Q: What is the target, and where does the binder sit?

A: It is a plasmid stabilization system protein from the Patescibacteria group. The binder, a nanobody, covers a helical face and runs its CDR3 loop alongside the target's first strand. All structures and binding changes here are computed predictions, not measurements.

Q: Here are the sequences, each numbered sequentially rather than by an antibody scheme.

Target: MQHFLSKQFEKSFSKLSRGVKSKAIGQLTIFVVDHMDVRLNNHSLAGKWSNYRSINITGNIRAIYIEVNENTARFVDIGSHPKLYG

Starting nanobody: QVQLVESGGGLVQAGDSLTLSCAASGRTSNIRNMGWFRQHPGKEREFVASIVRDGGDTYYADSVKGRFTISRDDVKNMVYLQMNSLKPEDTAVYYCAALVFDKDDGHIIIKLYWGQGTQVTVSS

Modelled complex:
Amino acid sequence: MQHFLSKQFEKSFSKLSRGVKSKAIGQLTIFVVDHMDVRLNNHSLAGKWSNYRSINITGNIRAIYIEVNENTARFVDIGSHPKLYG
Amino acid sequence: QVQLVESGGGLVQAGDSLTLSCAASGRTSNIRNMGWFRQHPGKEREFVASIVRDGGDTYYADSVKGRFTISRDDVKNMVYLQMNSLKPEDTAVYYCAALVFDKDDGHIIIKLYWGQGTQVTVSS
């Protein structure tokens, strides 16, 4: 499975604190090995994020991605619950 | 274009200590995280520990917290896993892994490189 970061994800990621960036790198490492690992809390989204999925980074920071096809995932944004869903 | 070579595995008794080493070579400047996974017989690889390049923050699976310590030597491009108080449940093939942010046609791709694995066997 290939994994891409969108430019919006890169921009949002660059604004995260050093500690949150570190946790994001850790969770992305787990995702690449097994995107359904229970530590990710990987789940589908609804509403404006229909067809997208979320994984947990911290208690309130999420990374949003879409399965472009069976072999490709694209991360489209990362941020707090209010930033992403508000 | 990153190569990883593990060493230090072996047969030990419960309660013993063991240190695994991983040497990284190739285009190591793009590595964002290095760590260890393990694979028990008949199971999928599971996360053990990682050390993030920037800042040196470390992460551990709950099953190894307090017993295992990950560290790195940036001069030698080495990552180490110190395993203390080993249990039979720690028996597995241990794999070094490196997470790389690589650039492809103006966007970043995430790649994961693996070493060959080193066997750790803990007898009771």

What touches what?

A: The binder's Ile108 and Ile110 pair backbones with target Leu5 and His3. CDR2 gathers around target Ser22, while CDR1, CDR3 and framework side chains cover target Ile25, Thr29, Val32 and Val33. This design is the baseline until a round improves on it.

Q: After R32I/Y59D/F101E/H107Y, does the nanobody bind more or less avidly?

A: Far less avidly, the prediction suggests, and no reliable pose emerges. In the baseline, binder Tyr59 hydrogen-bonds to target Ser22, and binder Phe101 rests on target Leu5 and Ile25. A carboxylate probably suits that greasy patch poorly, though any of the four changes could contribute.

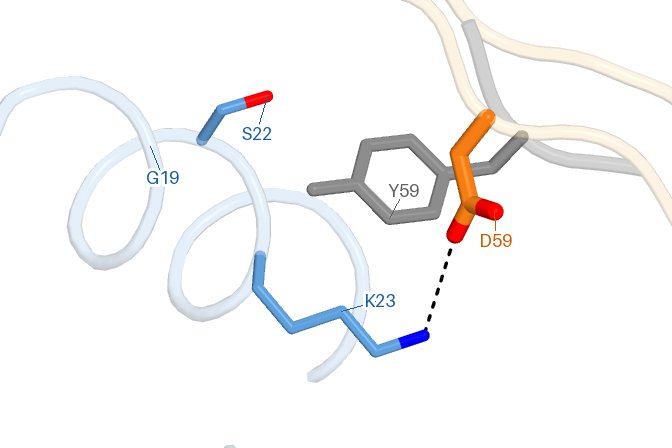
Y59D is shown near target Gly19, Ser22 and Lys23, with the old side chain gray, the new one orange and target residues blue. In every panel, a dashed line is a polar contact in that particular model; a bond that most other predictions lack is treated as absent in the text.

Q: How would you characterise the effect of L99F/I109L?

A: Unfavourable: predicted binding suffers. Binder residue 99 extends its reach from target Thr29 to Ile25 and Leu28, while binder residue 109 stays against target Phe4. The contacts don't explain the loss, but touching more surface is evidently no guarantee of improvement.

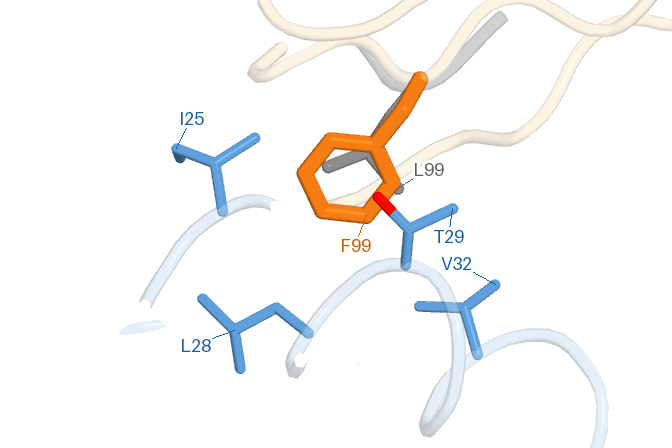
L99F is shown with target Ile25, Leu28, Thr29 and Val32.

Q: Is L99P/I110L tolerated without loss of affinity?

A: Yes, computed affinity is about unchanged, so the baseline stays. The pose shifts: binder Pro99 meets target Ile25 instead of Thr29, and binder Leu110 lies against target Leu28 and Thr29, leaving Leu5 and Val32. New contacts, including binder Phe101 with target Phe13, may compensate.

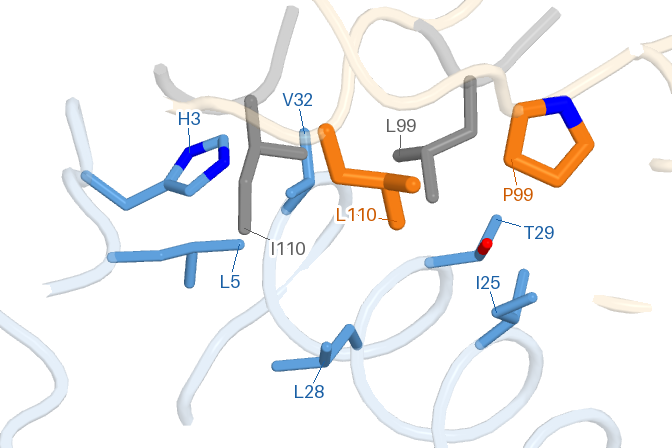
I110L and L99P are shown with target His3, Leu5, Ile25, Leu28, Thr29 and Val32.

Q: Does D54E/G55I help or hurt?

A: It helps predicted binding, and both changes enter the baseline. Binder Gly55 offers target Arg18 a backbone hydrogen bond, whereas isoleucine lies against target Arg18 and Ser22. Binder residue 54 only grazes that arginine either way. Covering this end of the helix plausibly outweighs binder Phe101 slipping off target Ile25, though neither change is tested alone.

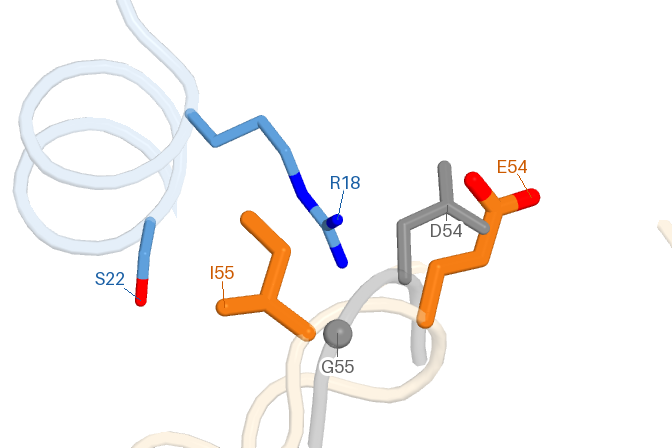
G55I and D54E are shown with target Arg18 and Ser22.

Q: Does N33A/L99N impair binding?

A: Yes, modelled binding is severely impaired, and the nanobody has no dependable placement. Alanine cannot make binder Asn33's hydrogen bond to target Thr29, and binder Leu99, which leans on the same threonine, becomes polar. Burying an amide there may be costly, but the two effects cannot be separated.

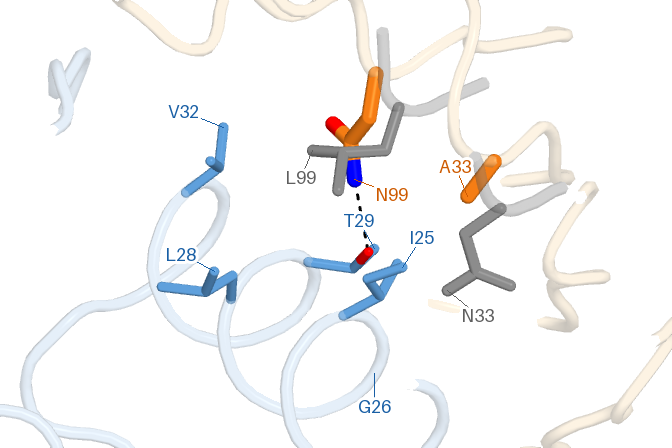
L99N and N33A are shown with target Ile25, Gly26, Leu28, Thr29 and Val32.

Q: Is V52H/L112F a gain-of-affinity change?

A: No, it greatly reduces predicted affinity. Binder His52 keeps valine's contacts with target Ser22 and Ile25, and binder Phe112 spreads from target Val32 onto Thr29 and Val33. Meanwhile, binder Gly106 loses its backbone hydrogen bond to target Lys7. The bulkier rings may disturb how the loops sit.

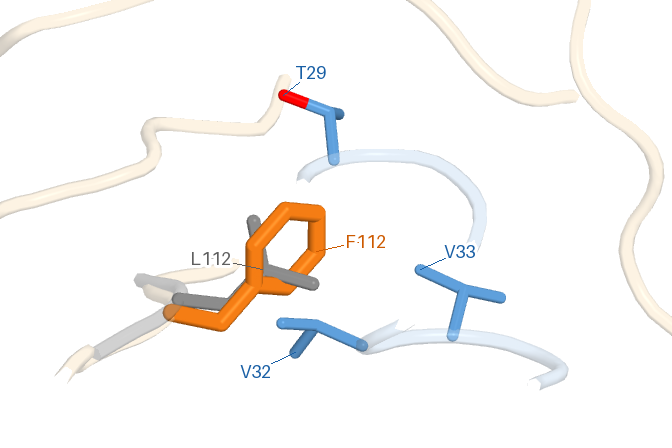
L112F is shown with target Thr29, Val32 and Val33.

Q: After K103R/H107G/I109R/L112M, is binding more or less avid?

A: More avid, by the prediction, and all four carry forward. Binder residue 103, previously without a steady partner, forms a salt bridge with target Glu10. Binder Arg109 stays on target Phe4 and adds a hydrogen bond to Gln2, while flexible binder Met112 reaches target Thr29 as well as Val32. Binder Gly107 makes only glancing contact. Together, the gains seem to outweigh a lost hydrogen bond between binder Gly106 and target Lys7.

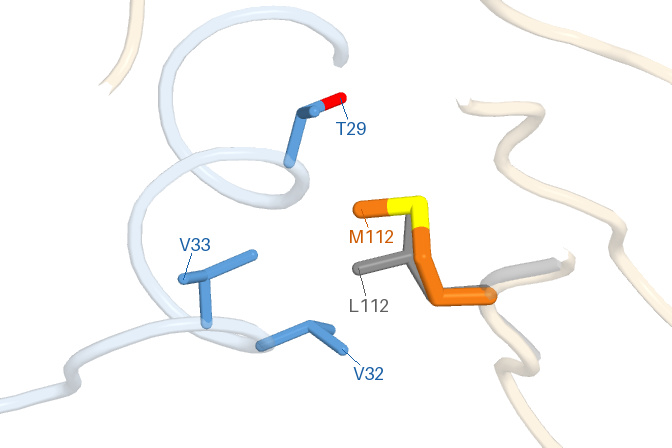
L112M is shown with target Thr29, Val32 and Val33.

Q: What is the effect of R32W/D104N/G107T/I108L?

A: Unfavourable: computed binding weakens. Binder Trp32 still meets target Ile25, and binder Leu108 retains the backbone pairing with target Leu5. Target Phe4 gains binder Thr107 as a neighbour and loses a faint touch from binder residue 104. Nothing here clearly accounts for the decline.

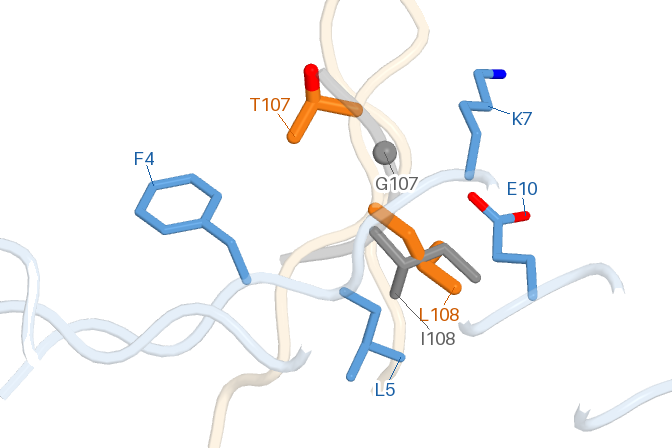
I108L and G107T are shown with target Phe4, Leu5, Lys7 and Glu10.

Q: Is L99Q/D105G tolerated without loss of affinity?

A: No, much of the predicted affinity is lost, and the pose becomes uncertain. Baseline Leu99 sits against target Thr29 and Val32, while binder Asp105 merely brushes target Lys7. This second setback with an amide suggests that binder position 99 prefers nonpolar side chains, although the added glycine could also loosen CDR3.

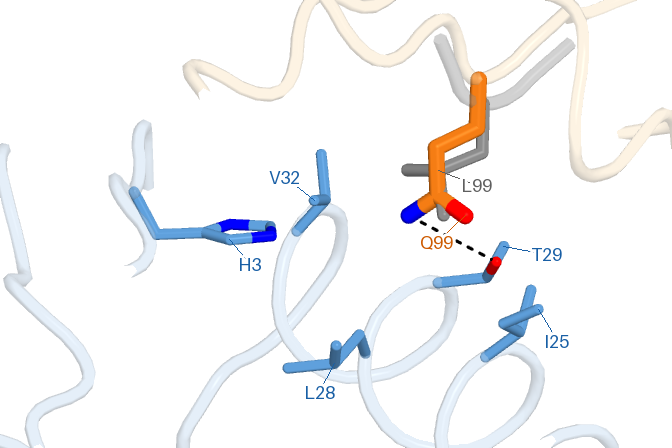
L99Q is shown with target His3, Ile25, Leu28, Thr29 and Val32.

Q: Does V52A/R109G help or hurt?

A: It hurts modelled binding badly. Binder Ala52 largely withdraws from target Ser22 and Ile25, and binder Gly109 gives up the packing against target Phe4 and the hydrogen bond to Gln2. Binder Tyr59 also loses its bond to target Ser22. Trimming both side chains probably leaves gaps at the helix and the strand.

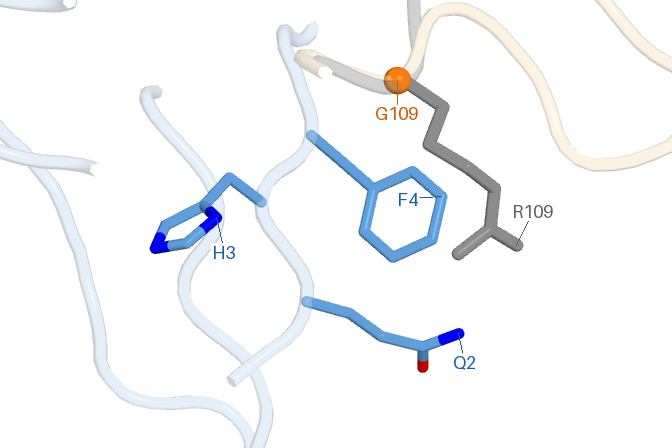
R109G is shown with target Gln2, His3 and Phe4.

Q: Does N33L/V52L impair binding?

A: Yes, it is predicted to fall sharply. Binder Leu33 touches target Ile25 and Thr29 but lacks asparagine's hydrogen bond to the threonine. Binder Leu52 keeps valine's partners, yet the bond from binder Tyr59 to target Ser22 disappears, as does binder Phe47's contact with target Arg39. The longer leucine may crowd CDR2.

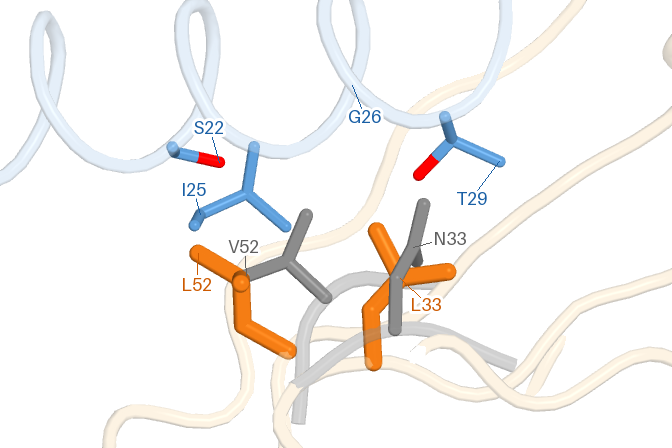
N33L and V52L are shown with target Ser22, Ile25, Gly26 and Thr29.

Q: Is D57N/R103F/G106H/R109H a gain-of-affinity change?

A: No, expected affinity drops steeply, with no trustworthy arrangement of the complex. The replaced binder residues Asp57, Arg103 and Arg109 make polar links to target Ser22, Glu10 and Gln2, respectively. Phenylalanine cannot keep the salt bridge, and histidine may not fit where binder Gly106 skirts the target, but no single cause is established.

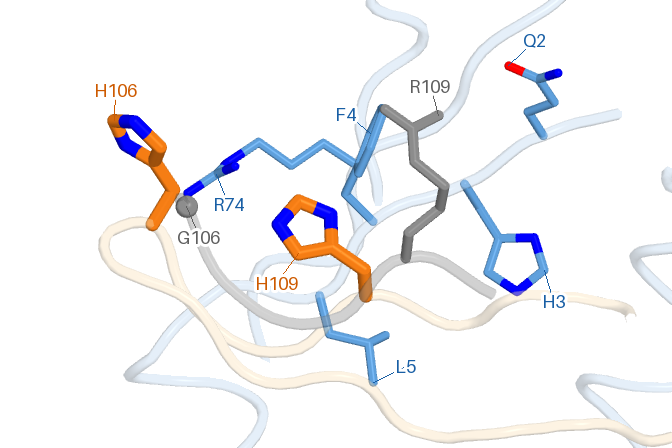
G106H and R109H are shown with target Gln2, His3, Phe4, Leu5 and Arg74.

Q: After N33A/V52T/I108V/I110L, does it bind more or less avidly?

A: Apparently neither; predicted binding is about level, and the baseline stands. Binder Val108 and Leu110 preserve the strand pairing. Binder Ala33 loses the hydrogen bond to target Thr29, so that bond appears dispensable in this combination. Binder Thr52, shaped much like valine, bonds to target Ser22 as binder Tyr59 lets go. A new salt bridge from binder Glu54 to target Arg18 may offset the losses.

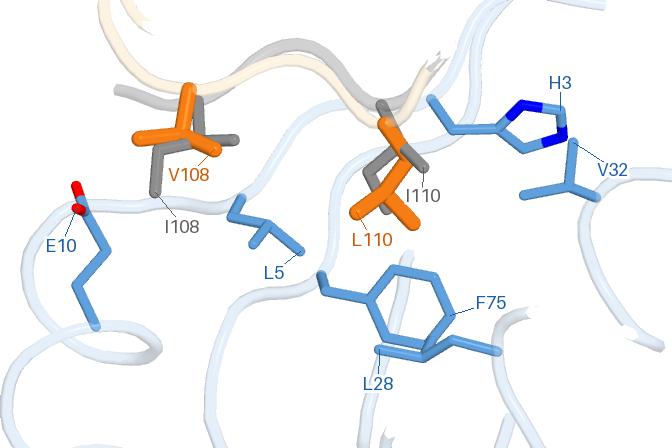
I110L and I108V are shown with target His3, Leu5, Glu10, Leu28, Val32 and Phe75.

Q: How would you characterise F101N/D104N?

A: Strongly unfavourable for computed binding, and no convincing pose remains. Binder Phe101 covers target Leu5 in the baseline, whereas binder Asp104 hardly reaches target Phe4. Losing that hydrophobic cover is the likelier cause, in keeping with the earlier round containing F101E, though neither round isolates it.

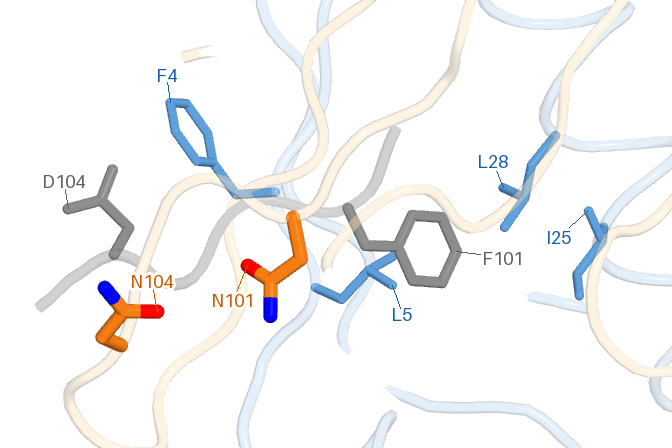
F101N and D104N are shown with target Phe4, Leu5, Ile25 and Leu28.

Q: Is V52L/Y59Q/F101W/I110W tolerated?

A: No, the predicted loss of affinity is large. The tryptophans reach further, binder Trp101 to target Phe13 and Ile25, and binder Trp110 to target Phe4, Phe31 and Phe75. But binder Gln59 abandons tyrosine's packing and hydrogen bonds at target Ser22 and Lys23. The added bulk may fail to repay that loss, or may itself fit poorly.

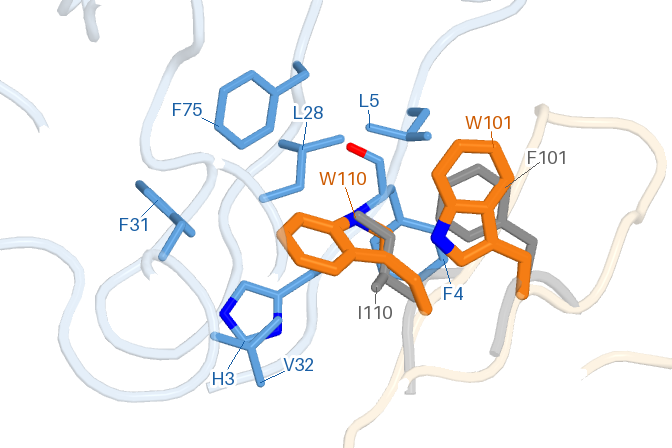
I110W and F101W are shown with target His3, Phe4, Leu5, Leu28, Phe31, Val32 and Phe75.

Q: Does G107E/I110L help or hurt?

A: It helps modelled binding, and the pair joins the baseline. Where glycine only skims the surface, binder Glu107 rests on target Leu5 and Ser6 and forms a salt bridge with Arg74. Binder Leu110 keeps isoleucine's contacts, so the new charge pair is a plausible, unproven explanation. The gain comes despite binder Arg109 losing its bond to target Gln2 and binder Arg103 nearing the similarly charged target Lys7.

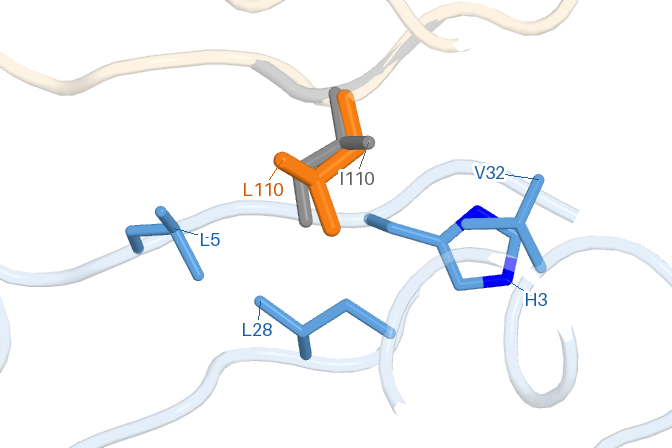
I110L is shown with target His3, Leu5, Leu28 and Val32.

Q: Does I55L/L99F/F101W/L110I impair binding?

A: Yes, predicted binding is impaired. Binder Leu55 stays on target Arg18 and Ser22. Binder Phe99 and Ile110 both lose target Leu28, which binder Trp101 now reaches, and binder Met112 comes off target Thr29. The larger aromatics may be displacing their neighbours from a good fit.

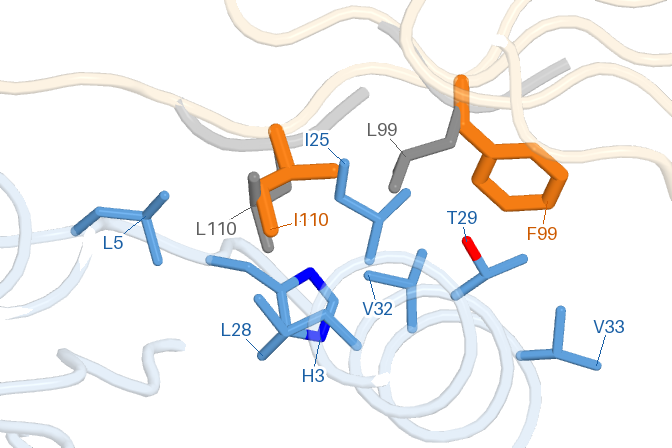
L110I and L99F are shown with target His3, Leu5, Ile25, Leu28, Thr29, Val32 and Val33.

Q: Which design comes out best overall?

A: The one carrying D54E/G55I/K103R/H107E/I109R/I110L/L112M. Its predicted binding is far better than the starting nanobody's, and its interface is modelled with confidence.

Final nanobody: QVQLVESGGGLVQAGDSLTLSCAASGRTSNIRNMGWFRQHPGKEREFVASIVREIGDTYYADSVKGRFTISRDDVKNMVYLQMNSLKPEDTAVYYCAALVFDRDDGEIRLKMYWGQGTQVTVSS

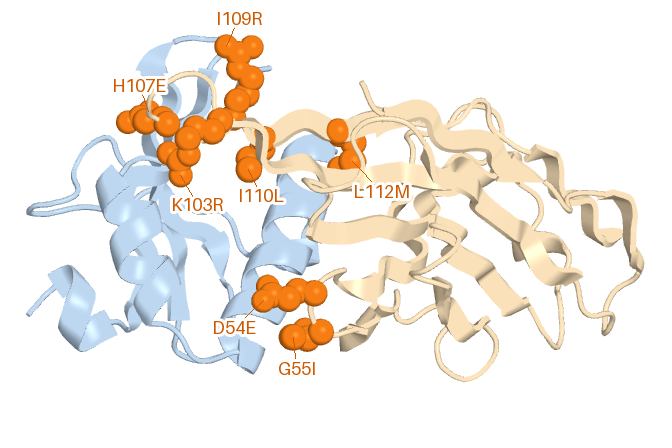
The whole final complex is shown with the target pale blue, the binder pale orange and side chains that differ from the start as orange spheres.

Q: What does this target want from a binder?

A: The predictions favour a CDR3 that pairs backbones with target His3 and Leu5, using medium aliphatic residues at binder positions 108 and 110. Beside it, binder Leu99, Phe101 and Met112 cover the largely nonpolar patch of target Leu5, Leu28, Thr29 and Val32, while framework Phe37 and Trp114 meet target Val33.

At the rim they favour complementary charges, with binder Arg103 facing target Glu10 and binder Glu107 facing target Arg74, plus a long side chain such as binder Arg109 across target Phe4. Around target Ser22, the preferred CDR2 has a valine-sized residue at 52, an aliphatic one at 55, and hydrogen-bonding Asp57 and Tyr59.

They disfavour polar residues at binder positions 99 and 101, shrinking or enlarging 52, replacing Tyr59, stripping the side chain from 109, and adding aromatic bulk at 99, 101, 110 or 112. Because every round combines changes, each of these preferences remains an inference.